# Fitting a nanobody to an acidic carrier domain

How does a binder grip a surface that mixes acidic side chains with small helical residues and patches of hydrocarbon? Nonpolar groups need something to pack against, while polar groups lose their water on binding and need new partners. This is the problem posed by our target, a carrier domain-containing protein from Actinomycetes. All the structures and changes in binding described here come from computation, not experiment.

The target sequence is: MSTAPADVEQTIREFLTRVEKLPEALTPDLPLYADGIGLDSLETAELSAILEDDHGTDPFQGDELPQTVGDILSFYAA

The starting nanobody is: EVQLVESGGGLVQPGGSLRLSCAASGRTFSIDDNGWFRQAPGKGRELVASIKVGTGSTYYPDSVEGRFTISRDNAKRMVYLQMNSLRAEDTAVYYCAAAAPVSESYFLPYWGQGTQVTVSS

Predicted starting complex, target first:
Amino acid sequence: MSTAPADVEQTIREFLTRVEKLPEALTPDLPLYADGIGLDSLETAELSAILEDDHGTDPFQGDELPQTVGDILSFYAA
Amino acid sequence: EVQLVESGGGLVQPGGSLRLSCAASGRTFSIDDNGWFRQAPGKGRELVASIKVGTGSTYYPDSVEGRFTISRDNAKRMVYLQMNSLRAEDTAVYYCAAAAPVSESYFLPYWGQGTQVTVSS
């Protein structure tokens, strides 16, 4: 398994492309939910599962719910 | 709180049909979005159908569009997945899922135990 930031970012890009929510610029400060990308509850559940399956851990299971793309990337960089 | 129990899986020939059922219990059924996910051997889980609470709007990825239909019956607390024109690539464990719309710091999805669907000639 790989936790390199580029691998995690690619996972996010592929997911967002498939659900047709990839923005023109995927930046770390971009919000994940209604104020940004607009993930709904089941899209968020899917991304959570994909991240755990591909990278071994799930940032959405902690007490601190990720709010931005950068929050996800930072979870794996620590 | 919320419990989801899938049924209706089994062995079917290519081109066949199956209807999966998901019985939901607990307090939040009327406010949850519902979905069906699948996981094939060696692959990650993927969403194959969803239905939004309130509007009833549905979503399907291209791989199943036109073949799968999700529906829900609020009075019976049931979610269904009708699968037609099944192919070998549809072989997977199918999971029912529910989640309230994401808010500020709240995200709590629920998953069923899964039901096996096998499509083989």

Numbering runs sequentially along each chain and follows no antibody scheme. Substitutions are always in the binder, and target residues are identified as such.

In the starting model, CDR3 residue F107 lies against target S41, T44, A45, F60 and L65. D33 in CDR1 hydrogen-bonds to target S41, while K52 and R45 form salt bridges with target D40 and D53, respectively. Each design is compared with the parent sequence, the best so far, which changes only when a design improves on it.

## 1. Y106S

What does Y106S do to the predicted strength of the complex? Nothing notable. The CDR3 tyrosine only grazes target L65, and serine finds no lasting partner. E104 also loses its backbone hydrogen bond to target Q67. In this pose the ring seems to contribute little, and the parent keeps Y106.

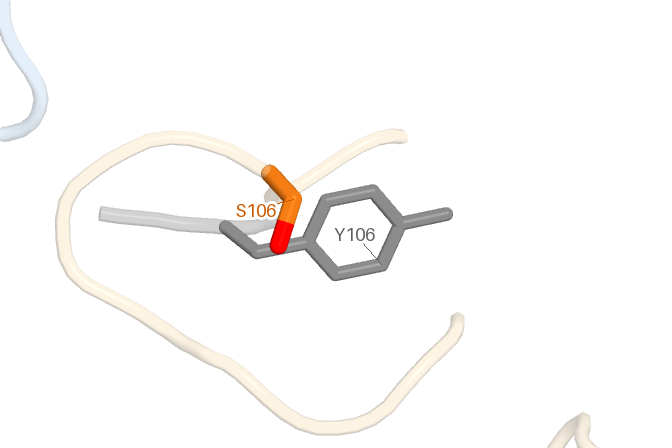
Y106S, with no target residue near enough to draw; close-ups show the old side chain in gray, the new in orange and target residues in blue. Only one of the repeated predictions is pictured each time, with dashes for its possible hydrogen bonds; the description keeps to bonds found in a majority of the models.

## 2. A99L/F107G

What is the expected affinity change for A99L/F107G? A decrease, with no reliable model of the complex. In CDR3, A99 sits at the edge of target S41 and L42, where leucine might crowd, and glycine removes the ring that covers the target from S41 to L65. Either substitution could be responsible.

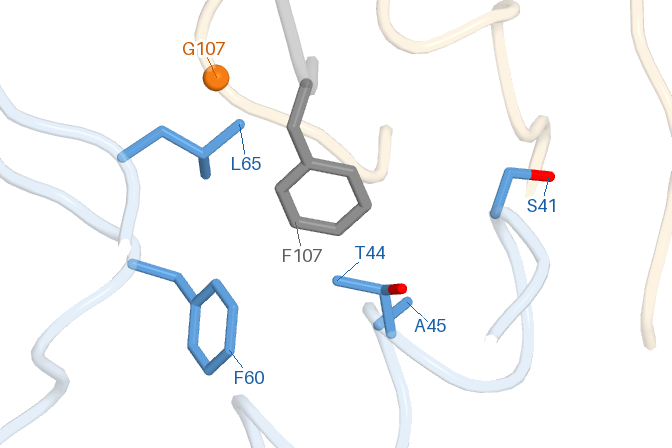
F107G, laid onto the parent's pose, with target S41, T44, A45, F60 and L65.

## 3. F107Y/L108K

Which way does predicted binding move with F107Y/L108K? Upward, and this becomes the parent sequence.

The pose shifts. Y107 still packs against target S41 and T44, but now meets target Y33 and D40 in place of A45, F60 and L65. L108 had no stable contact, whereas K108 lies along target L65 and hydrogen-bonds to the backbone of target F60. Lysine suits such a spot, having a hydrocarbon stem and a tip that donates hydrogen bonds. Framework R45 adds a salt bridge to target E52, while V102 leaves target Y33 and S41. This design alone cannot divide the credit between the substitutions.

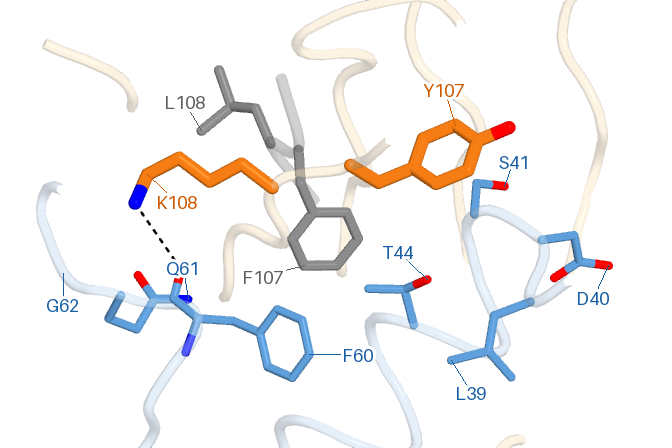
F107Y/L108K with target L39, D40, S41, T44, F60, Q61 and G62.

## 4. S105Y

How does S105Y affect the modelled strength of the complex? Hardly at all, so S105 stays. Serine and tyrosine alike merely brush target Y33. A larger side chain apparently gains nothing at this CDR3 position unless it finds a surface to cover.

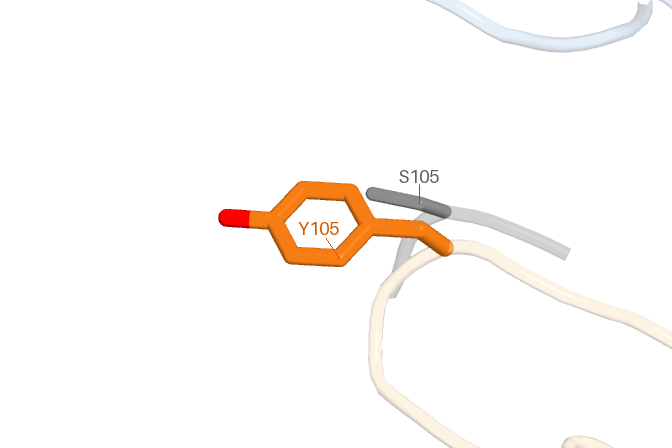
S105Y, with no target residue near enough to draw.

## 5. K108V

What change in affinity is expected from K108V? A decrease. Valine just reaches target Q61, giving up both the hydrogen bond to the target F60 backbone and the packing on target L65. Y107 also slips off target Y33 and D40. This single substitution suggests that lysine's reach and polar tip matter, and K108 is retained.

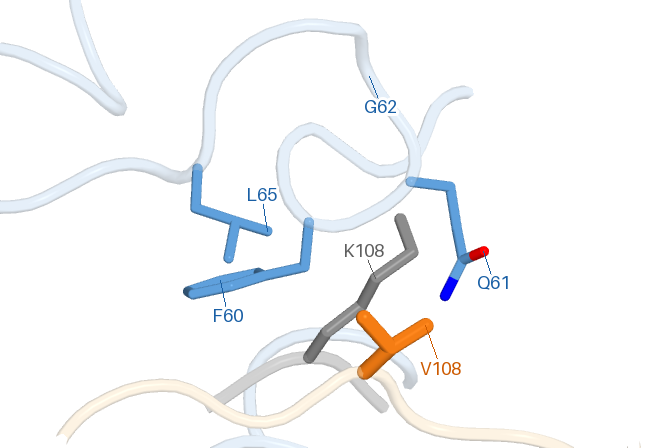
K108V with target F60, Q61, G62 and L65.

## 6. G35S/V102L

In which direction does G35S/V102L push computed binding? Neither, so the parent stands. Position 35 in CDR1 remains on the fringe of target L42, and leucine at 102 in CDR3 rests on target L65 as valine does. L47 and K52 gain packing, but F37 and W111 leave target A45, and K108 loses its bond to the target F60 backbone. The gains and losses may simply cancel.

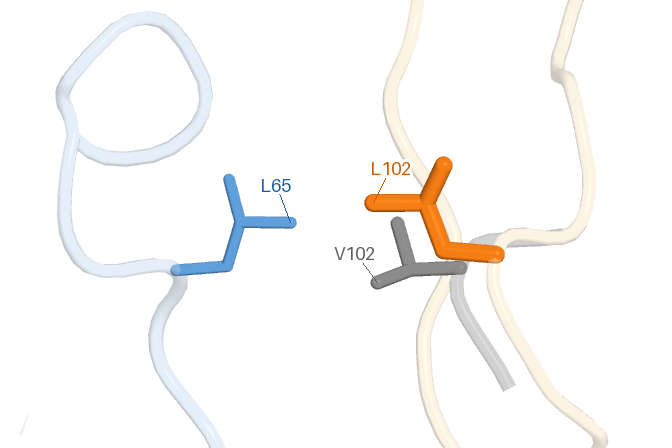
V102L with target L65.

## 7. D33E/S105H

What does D33E/S105H do to the complex? It is predicted to weaken it. Glutamate keeps the hydrogen bond to target S41 and the packing on target L42, but its longer side chain brings negative charge close to target D40. H105, like serine, scarcely meets target Y33. Repulsion is a plausible cause, though the histidine cannot be excluded, and neither substitution is kept.

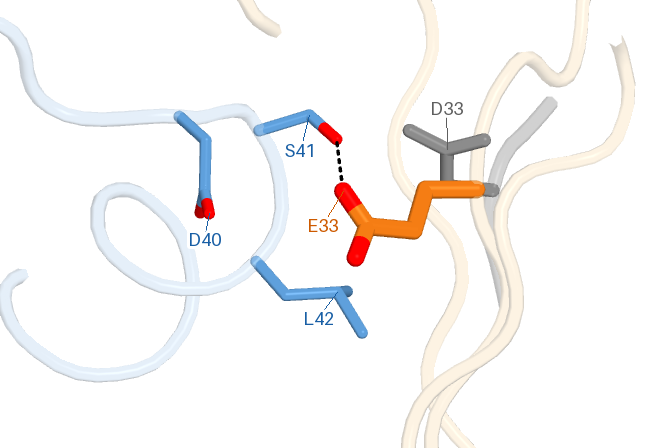
D33E with target D40, S41 and L42.

## 8. Y107A

What is the expected affinity change for Y107A? A decrease. The ring's packing against target Y33, D40, S41 and T44 disappears, leaving a methyl group that only skims target L65. Neighboring K108 and P109 lose contacts with target F60 too. The tyrosine, which stays in the parent, probably both covers surface and supports the loop around it.

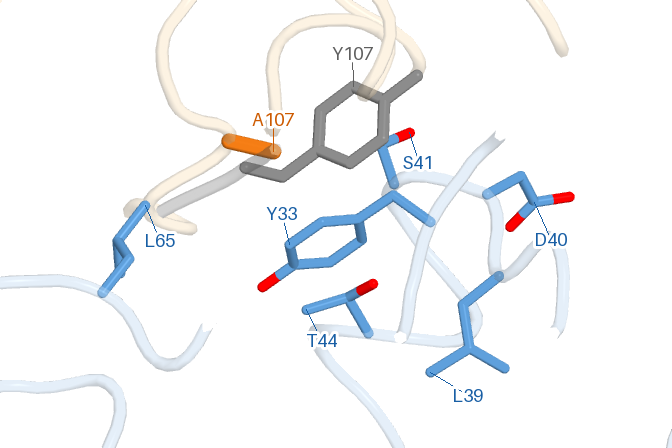
Y107A with target Y33, L39, D40, S41, T44 and L65.

## 9. V53A/Y106Q

Which way does predicted binding move with V53A/Y106Q? Sharply upward, and both substitutions enter the parent sequence.

Y106 packs on target Y33, L65 and Q67 in the outgoing parent. Glutamine keeps the contact with target Y33 and hydrogen-bonds to target Q67, a natural pairing because each amide can both donate and accept. K108 gains a bond to the target Q61 backbone, and framework W111 bonds to target S48. Position 53 in CDR2 has no consistent target contact before or after. The visible chemistry points toward Q106, but an indirect effect of A53 remains possible.

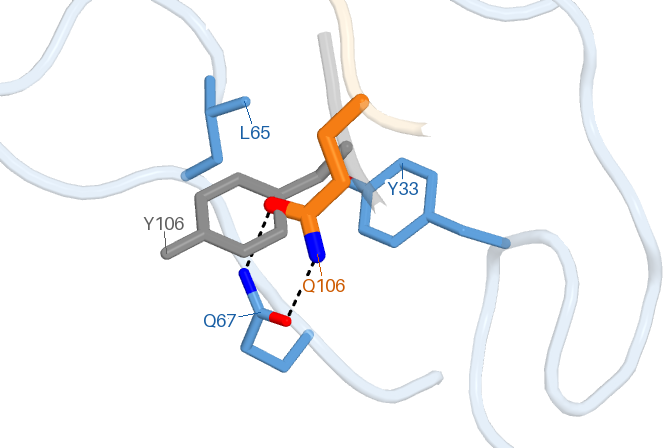
Y106Q with target Y33, L65 and Q67.

## 10. Q106D/P109H

How does Q106D/P109H affect the modelled strength of the complex? It weakens it greatly. The shorter, charged D106 holds neither target Y33 nor Q67. In CDR3, P109 packs on target A45, S48 and F60; histidine keeps A45 and hydrogen-bonds to target S48 and Q61, but gives up F60. The pose shifts, and R45 loses its salt bridges to target E52 and D53. New hydrogen bonds apparently cannot repay the wider disruption, and the pair is dropped.

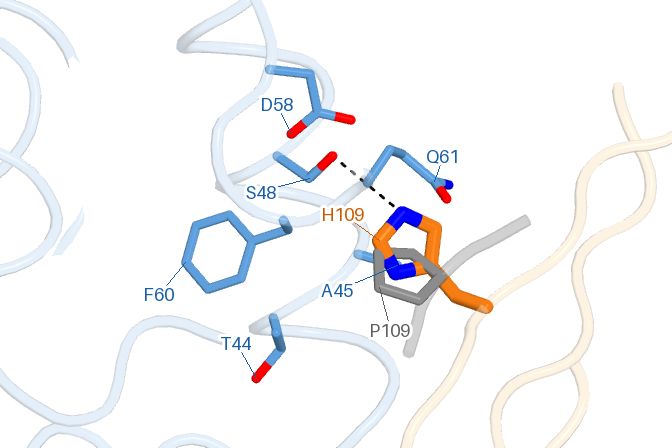
P109H with target T44, A45, S48, D58, F60 and Q61.

## 11. S105D/Q106Y

What change in affinity is expected from S105D/Q106Y? A large decrease. Aspartate loses serine's light touch on target Y33, A34 and L39, and adds negative charge near an acidic protein. Tyrosine still packs on target Y33 and bonds to target Q67, so the local contacts explain little. Farther along, K108 trades the target Q61 backbone for that of F60, and W111 loses its bond to target S48. The parent is unchanged.

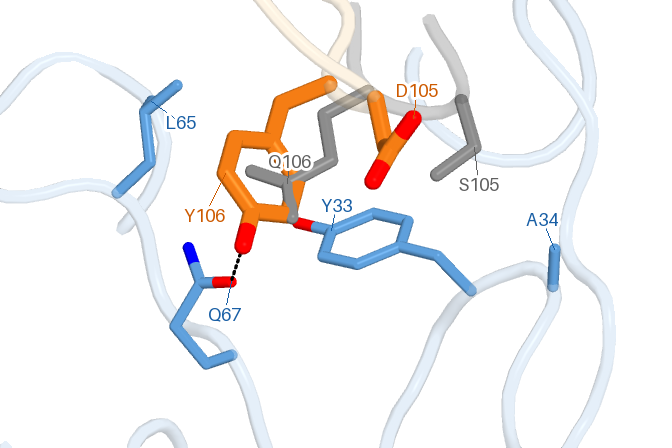
S105D/Q106Y with target Y33, A34, L65 and Q67.

## 12. D33T/S105A

In which direction does D33T/S105A push computed binding? Downward. Threonine preserves the hydrogen bond to target S41 and packs on target L42, while A105 barely reaches target Y33. Binder D32 picks up target S41, but the K52 salt bridge to target D40 is lost, as are the bonds from Q106 to target Q67 and from K108 to the target Q61 backbone. These losses may outweigh the gains, and neither substitution is carried forward.

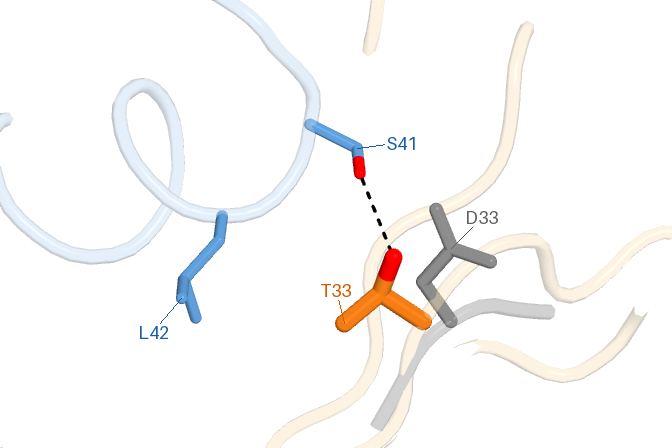
D33T with target S41 and L42.

## 13. D33V

What does D33V do to the predicted strength of the complex? It strengthens it, and V33 joins the parent sequence.

Valine cannot make aspartate's hydrogen bond, but it packs against both target S41 and L42. D32 takes over the bond to target S41, and framework L47 settles on target L42, although K52 loses its salt bridge. D32 and L47 make the same gains in the threonine design, so those alone do not guarantee improvement. A likely advantage is that valine offers the target leucine a wholly nonpolar neighbor while removing a charge from the interface.

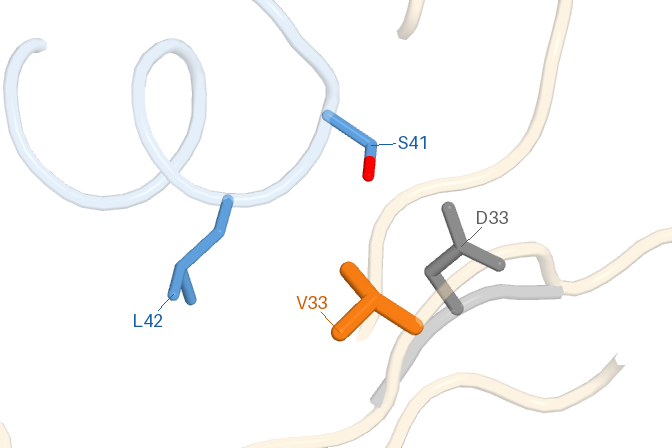
D33V with target S41 and L42.

## 14. P109L

What is the expected affinity change for P109L? A large decrease, so proline stays. Leucine retains packing on target T44, A45 and F60 and the backbone hydrogen bond to target Q61, but loses target S48. Next door, K108 lets go of the target F60 and G62 backbones, and V102 leaves target L65. Proline's compact ring restricts the backbone, and may hold the loop in the shape that its neighbors need.

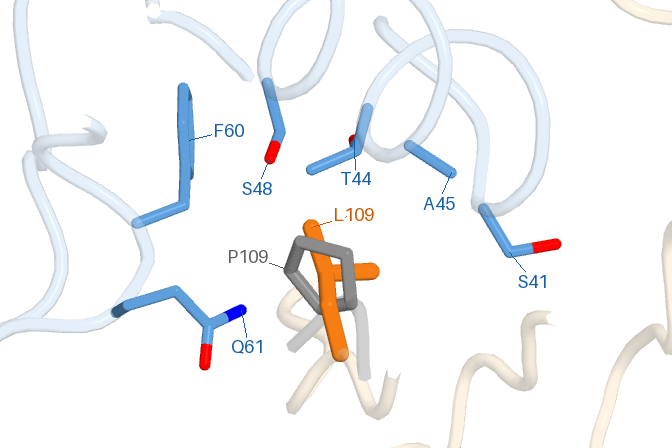
P109L with target S41, T44, A45, S48, F60 and Q61.

## 15. K52Q/K108Y

Which way does predicted binding move with K52Q/K108Y? Steeply downward, and no dependable pose emerges. K52 in CDR2 now only grazes target S41, whereas K108 bonds to the backbone of target F60, Q61 and G62. A rigid tyrosine is unlikely to reproduce that arrangement. The pair also removes positive charge that could attract the acidic target, so K52Q may share the blame. Both lysines remain.

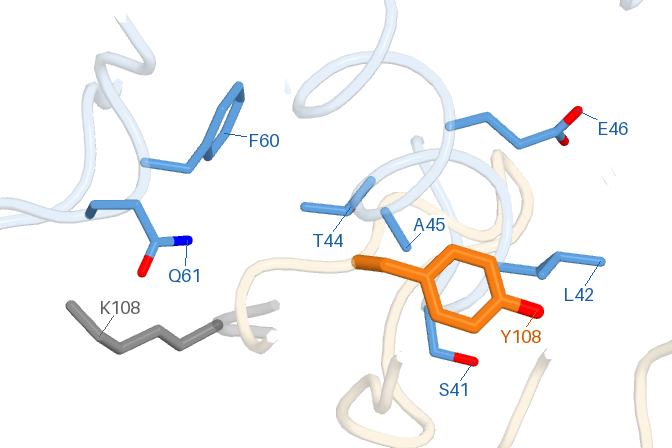
K108Y, laid onto the parent's pose, with target S41, L42, T44, A45, E46, F60 and Q61.

## 16. V33S/Q106Y

How does V33S/Q106Y affect the modelled strength of the complex? It weakens it greatly. Serine bonds to target S41 and still meets target L42, though with less hydrocarbon. Tyrosine spreads over target Y33, L65 and Q67 but forfeits the hydrogen bond to Q67. K108 loses the target G62 backbone and P109 loses target T44. The returning K52 salt bridge and extra Y107 packing do not appear to compensate, and the parent stands.

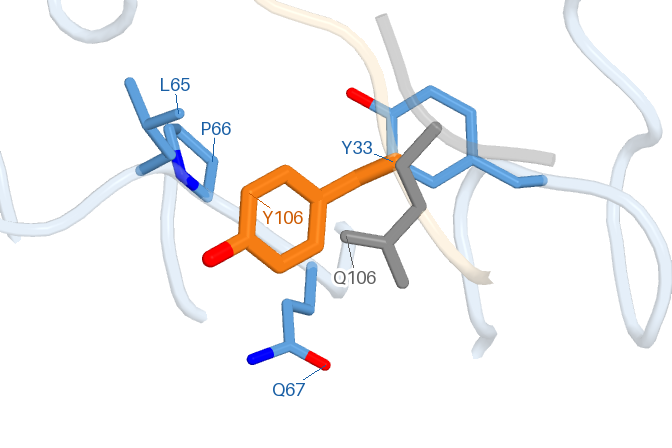
Q106Y with target Y33, L65, P66 and Q67.

## 17. V33E/K108Y

What change in affinity is expected from V33E/K108Y? A large decrease, with no trustworthy pose to inspect. Glutamate replaces valine's nonpolar contact with a charge that, in design 7, sits near target D40. Tyrosine removes the amino group that binds the target backbone. Both are plausible liabilities, and neither is kept.

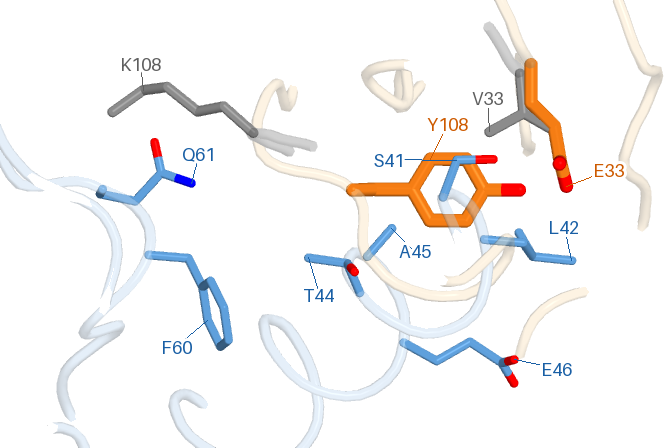
V33E/K108Y, laid onto the parent's pose, with target S41, L42, T44, A45, E46, F60 and Q61.

## 18. V33A/Q106Y

In which direction does V33A/Q106Y push computed binding? Far downward, and the parent is retained. Alanine packs on target L42 but not S41, and L47 leaves target L42. Y106 does bond to target Q67 here, so that bond alone is evidently not enough. As in design 16, K108 loses target G62 and P109 loses target T44. Every return to Y106 fares much worse, but each comes with another substitution, so the case for glutamine stays circumstantial.

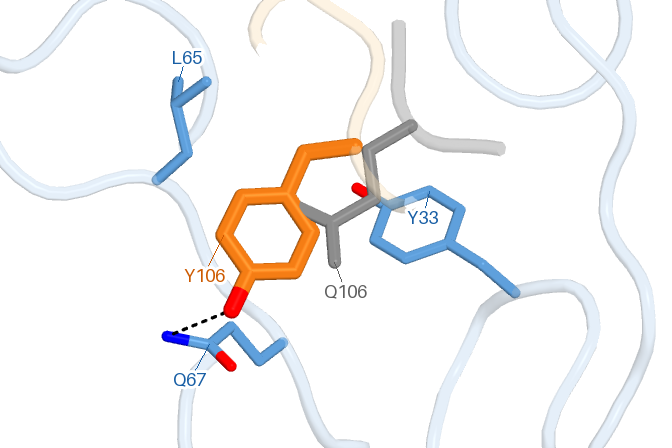
Q106Y with target Y33, L65 and Q67.

## 19. P109S

What does P109S do to the predicted strength of the complex? It weakens it severely, and the binder can no longer be placed with confidence. Serine is small, but lacks both proline's backbone constraint and the nonpolar ring that fits against target T44, A45, S48 and F60. Taken with the leucine result, this suggests that shape and rigidity matter here more than size or hydrophobicity alone.

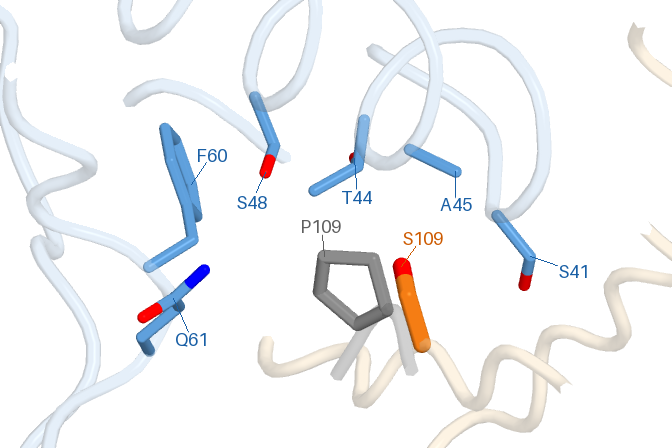
P109S with target S41, T44, A45, S48, F60 and Q61.

## What this target wants from a binder

The best sequence is design 13, which carries D33V/V53A/Y106Q/F107Y/L108K. It is predicted to bind far better than the starting nanobody, and its interface is modelled with confidence.

Its sequence is: EVQLVESGGGLVQPGGSLRLSCAASGRTFSIDVNGWFRQAPGKGRELVASIKAGTGSTYYPDSVEGRFTISRDNAKRMVYLQMNSLRAEDTAVYYCAAAAPVSESQYKPYWGQGTQVTVSS

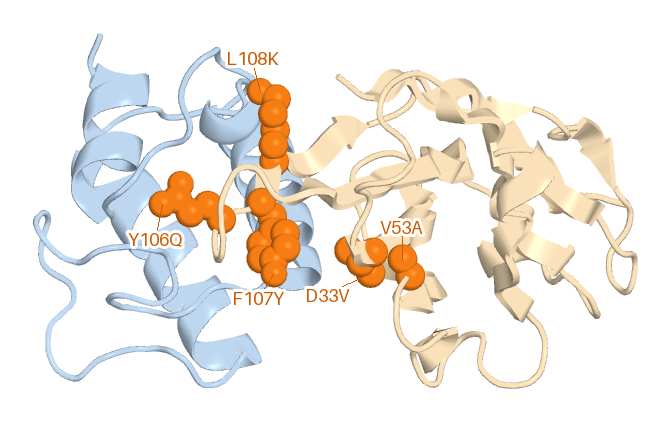
The final complex, with the target in pale blue, the binder in pale orange and the side chains that differ from the start as orange spheres.

The predictions favor an interface built around CDR3. Position 107 needs a large side chain, here tyrosine, against target D40 and S41. Position 108 needs a long hydrogen-bond donor, lysine, that lies along target L65 and reaches the backbone of target F60 through G62. Position 109 needs proline against target T44, A45, S48 and F60. Glutamine at 106 appears to suit target Y33 and Q67, although its benefit is never separated from that of A53.

In CDR1, the predictions favor nonpolar valine at 33 against target S41 and L42, with D32 supplying the hydrogen bond. The framework completes the modelled grip: R45 pairs with target E52 and D53, F37 rests on target E46, L47 on target L42, and W111 on target A45 and A49 while bonding to target S48. These framework positions are never varied, so their importance is inferred from contacts alone.

The predictions argue against shrinking Y107 or replacing K108 or P109. Designs that introduce an acidic side chain at 33, 105 or 106 also fare worse, though always with a second substitution. Extra bulk at 102 or 105 brings no evident gain, and a new hydrogen bond or salt bridge seems a poor trade when it comes with a loosening of CDR3's hold on the target backbone.